The target is a DUF3717 domain-containing protein from Burkholderiaceae, and its sequence here may cover a single domain: MNDELIERVAAHIARYLERNPAAADTVEGVHAFWIGAQCAQESLDVTQAALEYLLEQGAIMNVPVGNRMLWRAIRQSDRAGP

The binder is a 69-residue minibinder with this starting sequence: PDVEKMSDDELLDLVRDILRRHPTPIVEPKVGLAIFLIEFLKKNPENEEVKMDALWQVRYAIEFVKENN

Folding the sequences together gives this model.
Amino acid sequence: MNDELIERVAAHIARYLERNPAAADTVEGVHAFWIGAQCAQESLDVTQAALEYLLEQGAIMNVPVGNRMLWRAIRQSDRAGP
Amino acid sequence: PDVEKMSDDELLDLVRDILRRHPTPIVEPKVGLAIFLIEFLKKNPENEEVKMDALWQVRYAIEFVKENN
Repeated sequence: MNDELIERVAAHIARYLERNPAAADTVEGVHAFWIGAQCAQESLDVTQAALEYLLEQGAIMNVPVGNRMLWRAIRQSDRAGP
Repeated sequence: PDVEKMSDDELLDLVRDILRRHPTPIVEPKVGLAIFLIEFLKKNPENEEVKMDALWQVRYAIEFVKENN
């Protein structure tokens, strides 16, 4: 149940960030705006798990801002290397 | 509007007006995040990356209002 759904939602997130590389949002915003109406029928918990999945793969990053967490694409400047 | 040229107070007025005119579940979280980021920037004015994130949120709120109304 969760793995296949989580991977599907993660694919929608990754696709959104390919088209919108400057985008950043909280999990609520990702759920509402990044994954489309089809995936938004799922709970917010699925979106959170998909973001964590992408984070563990190194495909996205999160940035704490005050008491909130922003999720966004990894910038190429952030990977300037050693 | 050219959000990159607006002051923090002008941005706050803009996003609050967007929410007042369009108080939907889609617009509300965008405005809330924009306000939060702008207020964070007032305390941390050197943080250019958060500035870009805040402007992105304001721009998306404007575009969603235009496309959904």

The site on the target includes a loop running from N20 to T26, the helix residue F33, and strands that carry the nonpolar V63, V65 and L70 alongside R68 and R72. The binder meets it with its second and third helices. All structures and changes in binding described here are computed, not measured.

## Trial 1: L33I

What happens when L33I swaps a leucine in the binder's second helix for its isomer?

Prediction: L33I is disfavored by the calculation. The leucine rests against target D25 and L70, whereas the variant cannot be placed reliably on the target. Isoleucine branches closer to the backbone, so shape may matter here as well as nonpolar character.

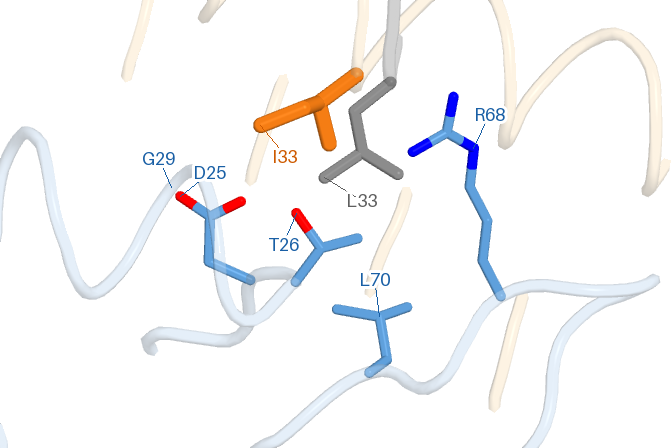
L33I near target D25, T26, R68 and L70, with the old side chain gray, the new one orange and target residues blue. Each close-up shows one of several predicted models, with close polar atoms joined by dashes; the text counts only contacts that most of the models share.

## Trial 2: F40D

How does the design respond to F40D, further along the same helix?

Prediction: This mutation is predicted to weaken binding. Binder F40 lies against target V65, and with aspartate the model finds no dependable binding arrangement. A short, charged side chain is probably a poor cover for a nonpolar strand residue.

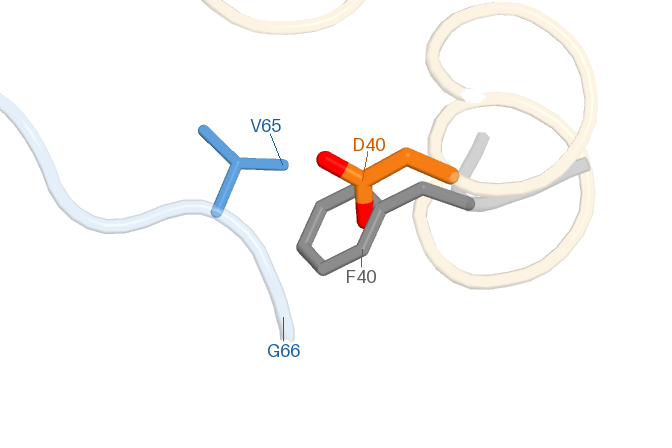
F40D, overlaid on the earlier design's pose, with target V65 and G66.

## Trial 3: I26P

What does I26P do in the binder's second helix?

Prediction: Binding is predicted to stay about the same. Isoleucine leans on target F33, while proline only grazes it, which suggests that this contact contributes little. The starting sequence remains the best design so far.

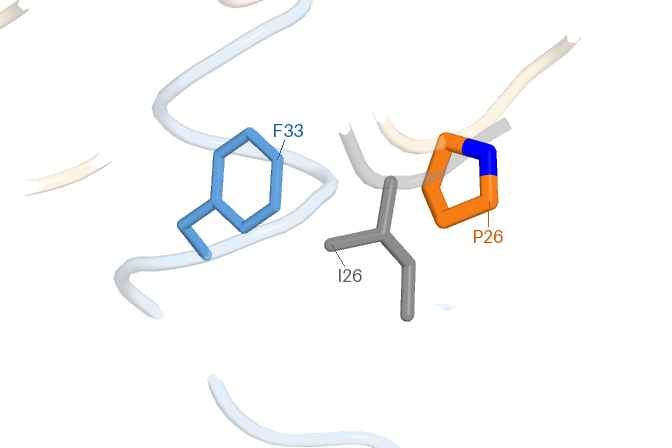
I26P beside target F33.

## Trial 4: F36N

How does F36N, from an aromatic ring to a small amide, fare?

Prediction: F36N is predicted to impair binding. The binder's ring, on the second helix, sits against target V65 and R68, and the variant's placement is uncertain. Asparagine may offer too little surface to cover this part of the strands.

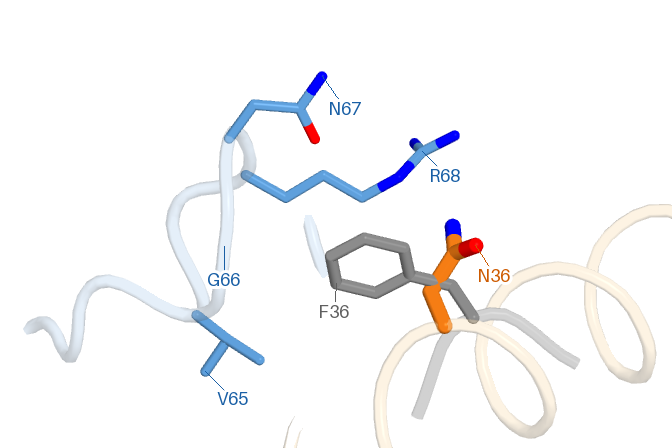
F36N with target V65, G66, N67 and R68.

## Trial 5: Y60V

What follows from Y60V in the binder's third helix?

Prediction: Y60V is predicted to strengthen binding, and it becomes part of the best design so far. Tyrosine only brushes target Y16, and valine has no consistent target contact, but binder W56 now reaches target N20. The benefit may therefore be indirect, arising from how the neighboring tryptophan settles against the loop.

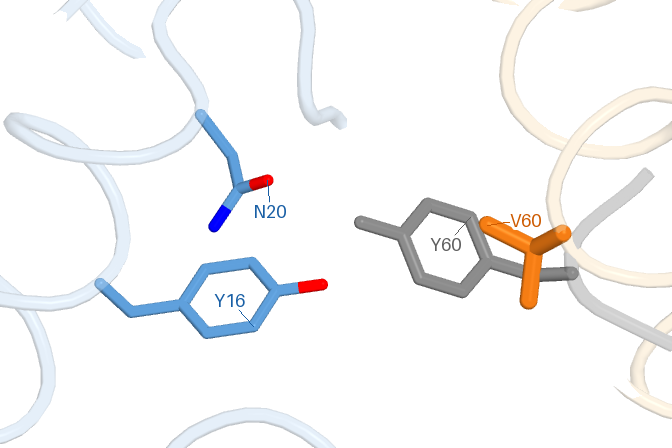
Y60V with target Y16 and N20.

## Trial 6: L33F/L37Y

What if L33F/L37Y turns two leucines of the second helix into aromatic residues?

Prediction: The pair is strongly disfavored by the calculation. Binder L33 touches target D25, T26 and L70, while binder L37 touches target V65 and L70. The variant has no trustworthy docked structure. The rings may crowd a space that suits leucine, though neither mutation can be blamed individually.

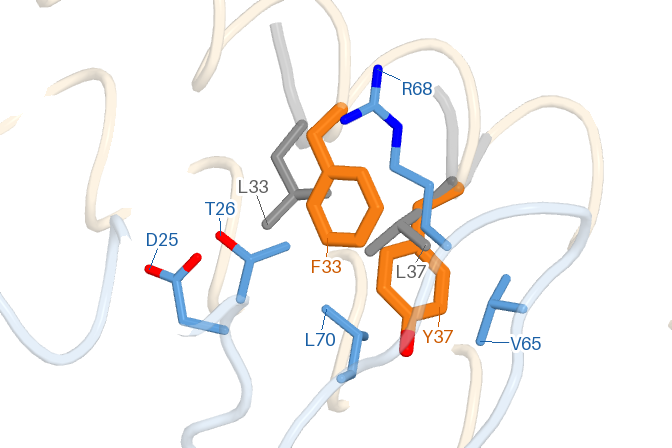
L33F/L37Y among target D25, T26, V65, R68 and L70.

## Trial 7: K30L

What is the effect of K30L, which removes a positive charge from the second helix?

Prediction: K30L is predicted to weaken binding greatly. Binder K30 forms a salt bridge with target D25 and also lies against target F33. With leucine, the model cannot settle on a binding position. Leucine supplies nonpolar surface but cannot pair with aspartate, so the lost charge is a likely cause.

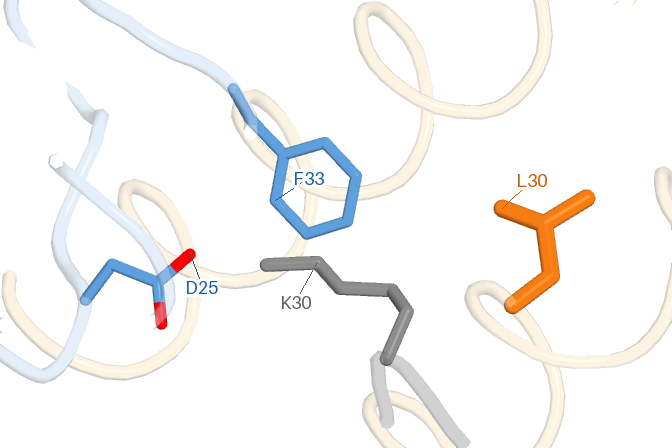
K30L, overlaid on the earlier design's pose, with target D25 and F33.

## Trial 8: K30V

How does a smaller side chain, K30V, behave at the same position?

Prediction: It too is predicted to impair binding severely. The binder's placement is again unreliable. Valine has neither the charge to pair with target D25 nor lysine's reach toward target F33, so the trouble with leucine is probably more than a matter of its shape.

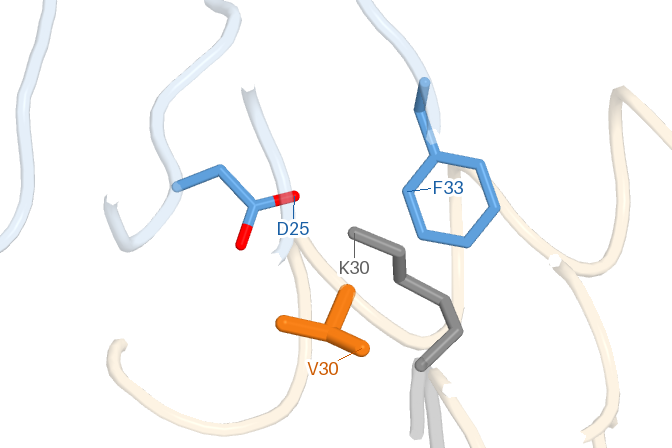
K30V with target D25 and F33.

## Trial 9: K30I/F40W

What comes of making K30I/F40W together?

Prediction: This combination is heavily disfavored by the calculation. It removes the lysine that pairs with target D25 and enlarges the ring that covers target V65 and G66, and no convincing complex emerges. Losing the lysine could account for the result, so little can be concluded about tryptophan at binder position 40.

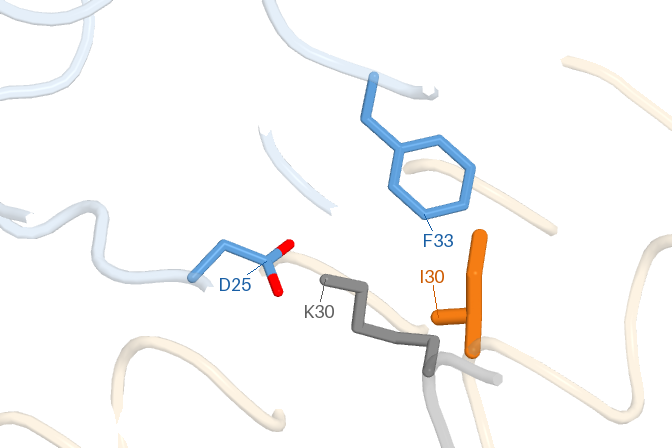
K30I, overlaid on the earlier design's pose, with target D25 and F33.

## Trial 10: F36H/D53M

How does F36H/D53M, with a mutation in each contacting helix, compare?

Prediction: Predicted binding is essentially unchanged, and the pair is not kept. Binder H36 stays against target R68 and trades nonpolar contact with target V65 for a hydrogen bond to its backbone. Binder M53 retains the aspartate's contacts with target A24 and L70 and adds V63, but gives up salt bridges to R72 and R75.

Nearby, binder E49 gains contact with target V63 and loses a backbone hydrogen bond with target R75, which also parts from binder M52. Gains and losses may roughly cancel.

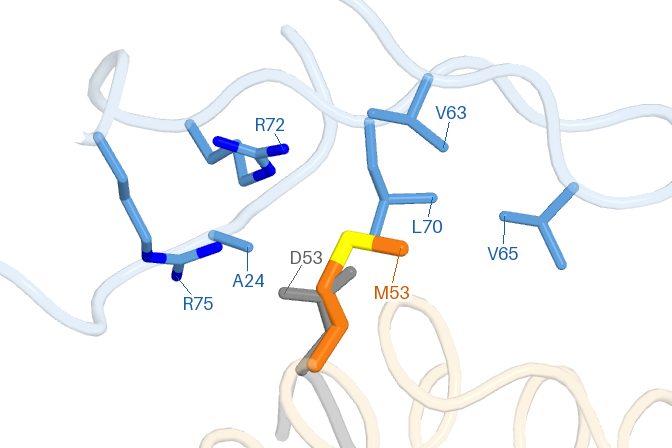
D53M with target A24, V63, L70, R72 and R75.

## Trial 11: F36A

What happens when F36A trims the ring to a methyl group?

Prediction: F36A is predicted to weaken binding. Alanine still touches target R68 but no longer reaches target V65. Together with the asparagine and histidine variants, this suggests that binder position 36 needs to engage V65, whether through nonpolar contact or a backbone hydrogen bond.

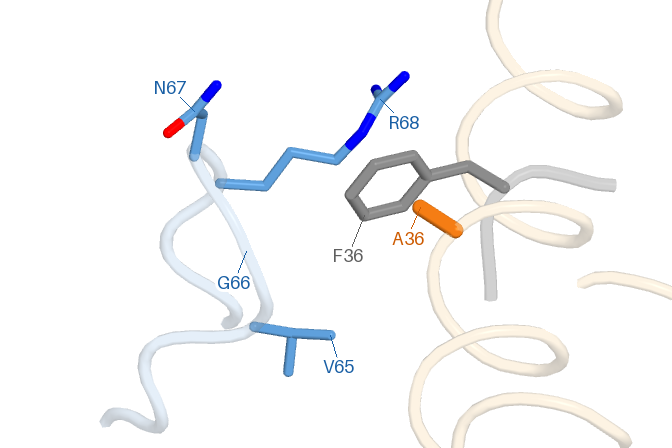
F36A with target V65, G66, N67 and R68.

## Trial 12: V50I

How does the design take V50I in its third helix?

Prediction: The calculation has no clear preference, so valine stays. Either binder residue rests on target V65, and isoleucine's extra carbon finds no new partner. Both branched, nonpolar side chains appear to suit this spot.

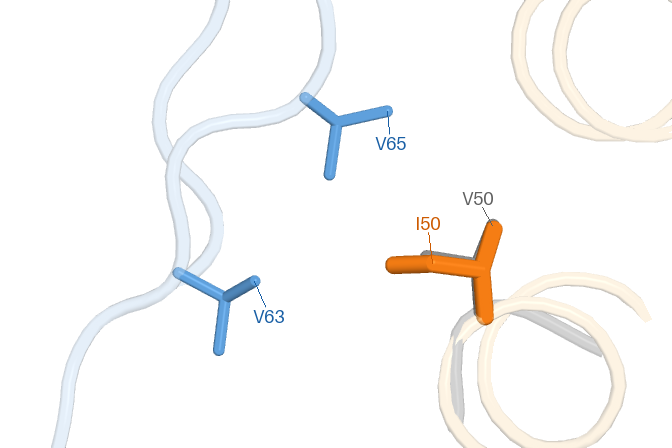
V50I with target V63 and V65.

## Trial 13: F64Y

What does F64Y do by adding a hydroxyl group to a ring on the third helix?

Prediction: F64Y is predicted to improve binding greatly, and it joins Y60V in the best design so far. Tyrosine lies against target F33, just as phenylalanine does. Binder V60 now touches target F33 as well, while binder E49 loses its backbone hydrogen bond with target R75. The helix may sit more snugly against the target's ring, but these contacts do not explain so large a gain.

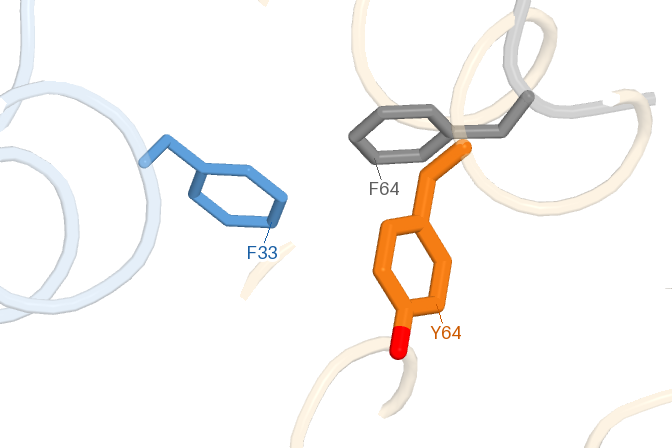
F64Y beside target F33.

## Trial 14: D53F/V60F

What results when D53F/V60F places two phenylalanines on the third helix?

Prediction: The pair is favored by the calculation and is carried forward. In the model with Y64, binder D53 touches target A24 and L70 without forming salt bridges. F53 keeps those partners and extends to target V63, V65 and R72. Binder F60 meets target F33, as valine does. Elsewhere, binder E49 gains contact with target V63, and binder L33 loses contact with target L70.

Broader coverage of the nonpolar strand surface is a plausible reason, but neither mutation is tested alone, so the credit belongs to the pair.

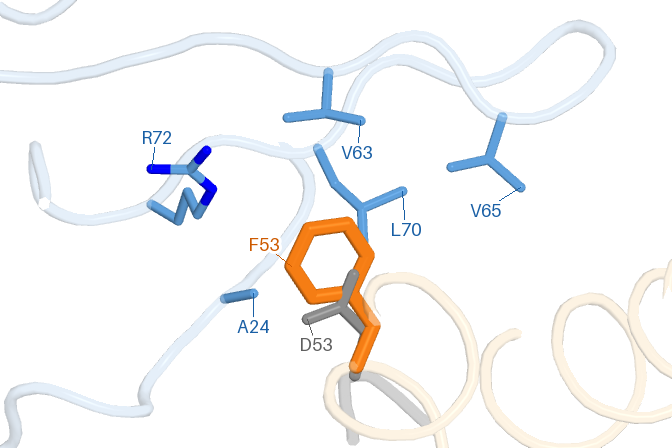
D53F among target A24, V63, V65, L70 and R72.

## Trial 15: E49D

What changes when E49D shortens an acidic side chain on the third helix?

Prediction: Computed binding holds about level, and glutamate is retained. Both binder residues touch target V63 and form salt bridges with target R72 and R75. The long, flexible arginines can probably adjust to either length.

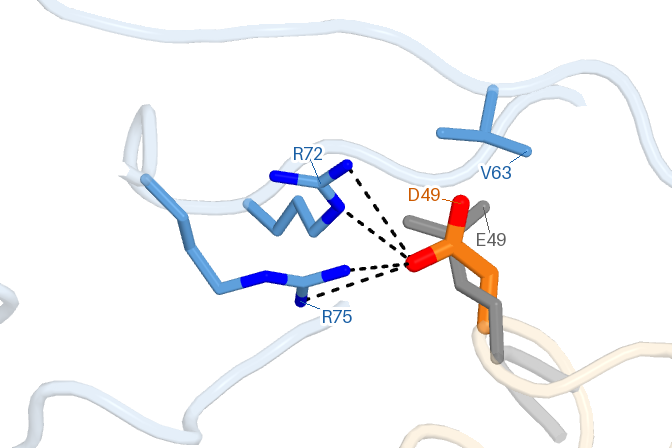
E49D with target V63, R72 and R75.

## Trial 16: I26K/F36H

How does I26K/F36H, which makes the second helix more polar, fare?

Prediction: The pair is neither favored nor disfavored by the calculation and is not adopted. Binder K26 preserves the contact with target F33 and adds a hydrogen bond to the backbone of target A32. Binder H36 again touches target R68 and hydrogen bonds to the backbone of target V65. The new bonds may only repay the cost of taking polar groups out of water.

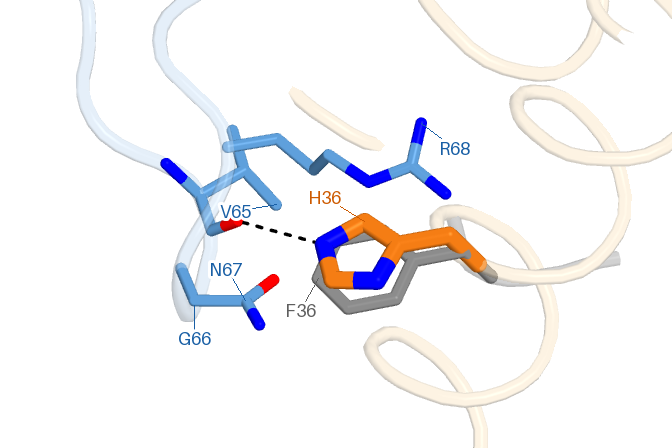
F36H with target V65, G66, N67 and R68.

## The resulting design

The best design overall comes from trial 14 and differs from the start by D53F/Y60F/F64Y, with position 60 passing through valine on the way. It is predicted to bind far better than the start, and its interface is modelled with confidence.

Final sequence: PDVEKMSDDELLDLVRDILRRHPTPIVEPKVGLAIFLIEFLKKNPENEEVKMFALWQVRFAIEYVKENN

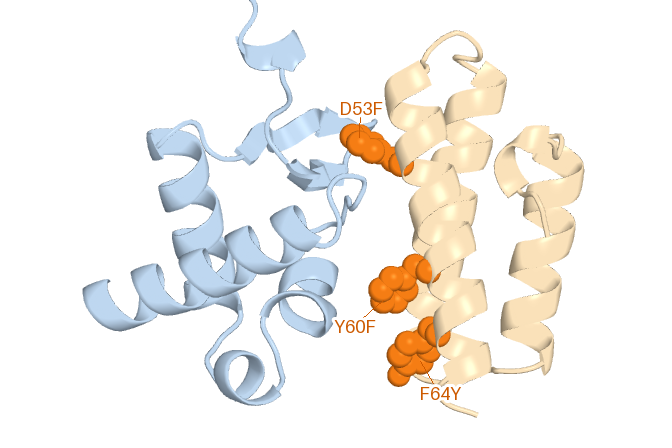
The whole final complex, with the target pale blue, the binder pale orange and the side chains of D53F/Y60F/F64Y as orange spheres.

## What this target wants

On the binder's second helix, the predictions favor lysine at position 30, where it pairs with target D25 and lies against target F33. They also favor leucines at binder positions 33 and 37 and phenylalanines at 36 and 40, which together cover target T26 and the region from V65 to L70. Histidine at 36 appears tolerable, although it is only tested alongside other mutations.

On the third helix, they favor tyrosine at 64 against target F33, and phenylalanines at 53 and 60 as a pair, facing the strands and target F33 respectively. In the final model, binder W56 covers the target loop at N20, A22 and A23, and binder Q57 hydrogen bonds to the backbone of target A24, though neither is varied. Either acidic residue serves at binder position 49, valine or isoleucine serves at 50, and position 26 appears permissive.

The predictions argue most strongly against a nonpolar replacement for binder K30 and against aromatic residues at 33 and 37 together. They also disfavor isoleucine at 33, small side chains at 36 and aspartate at 40.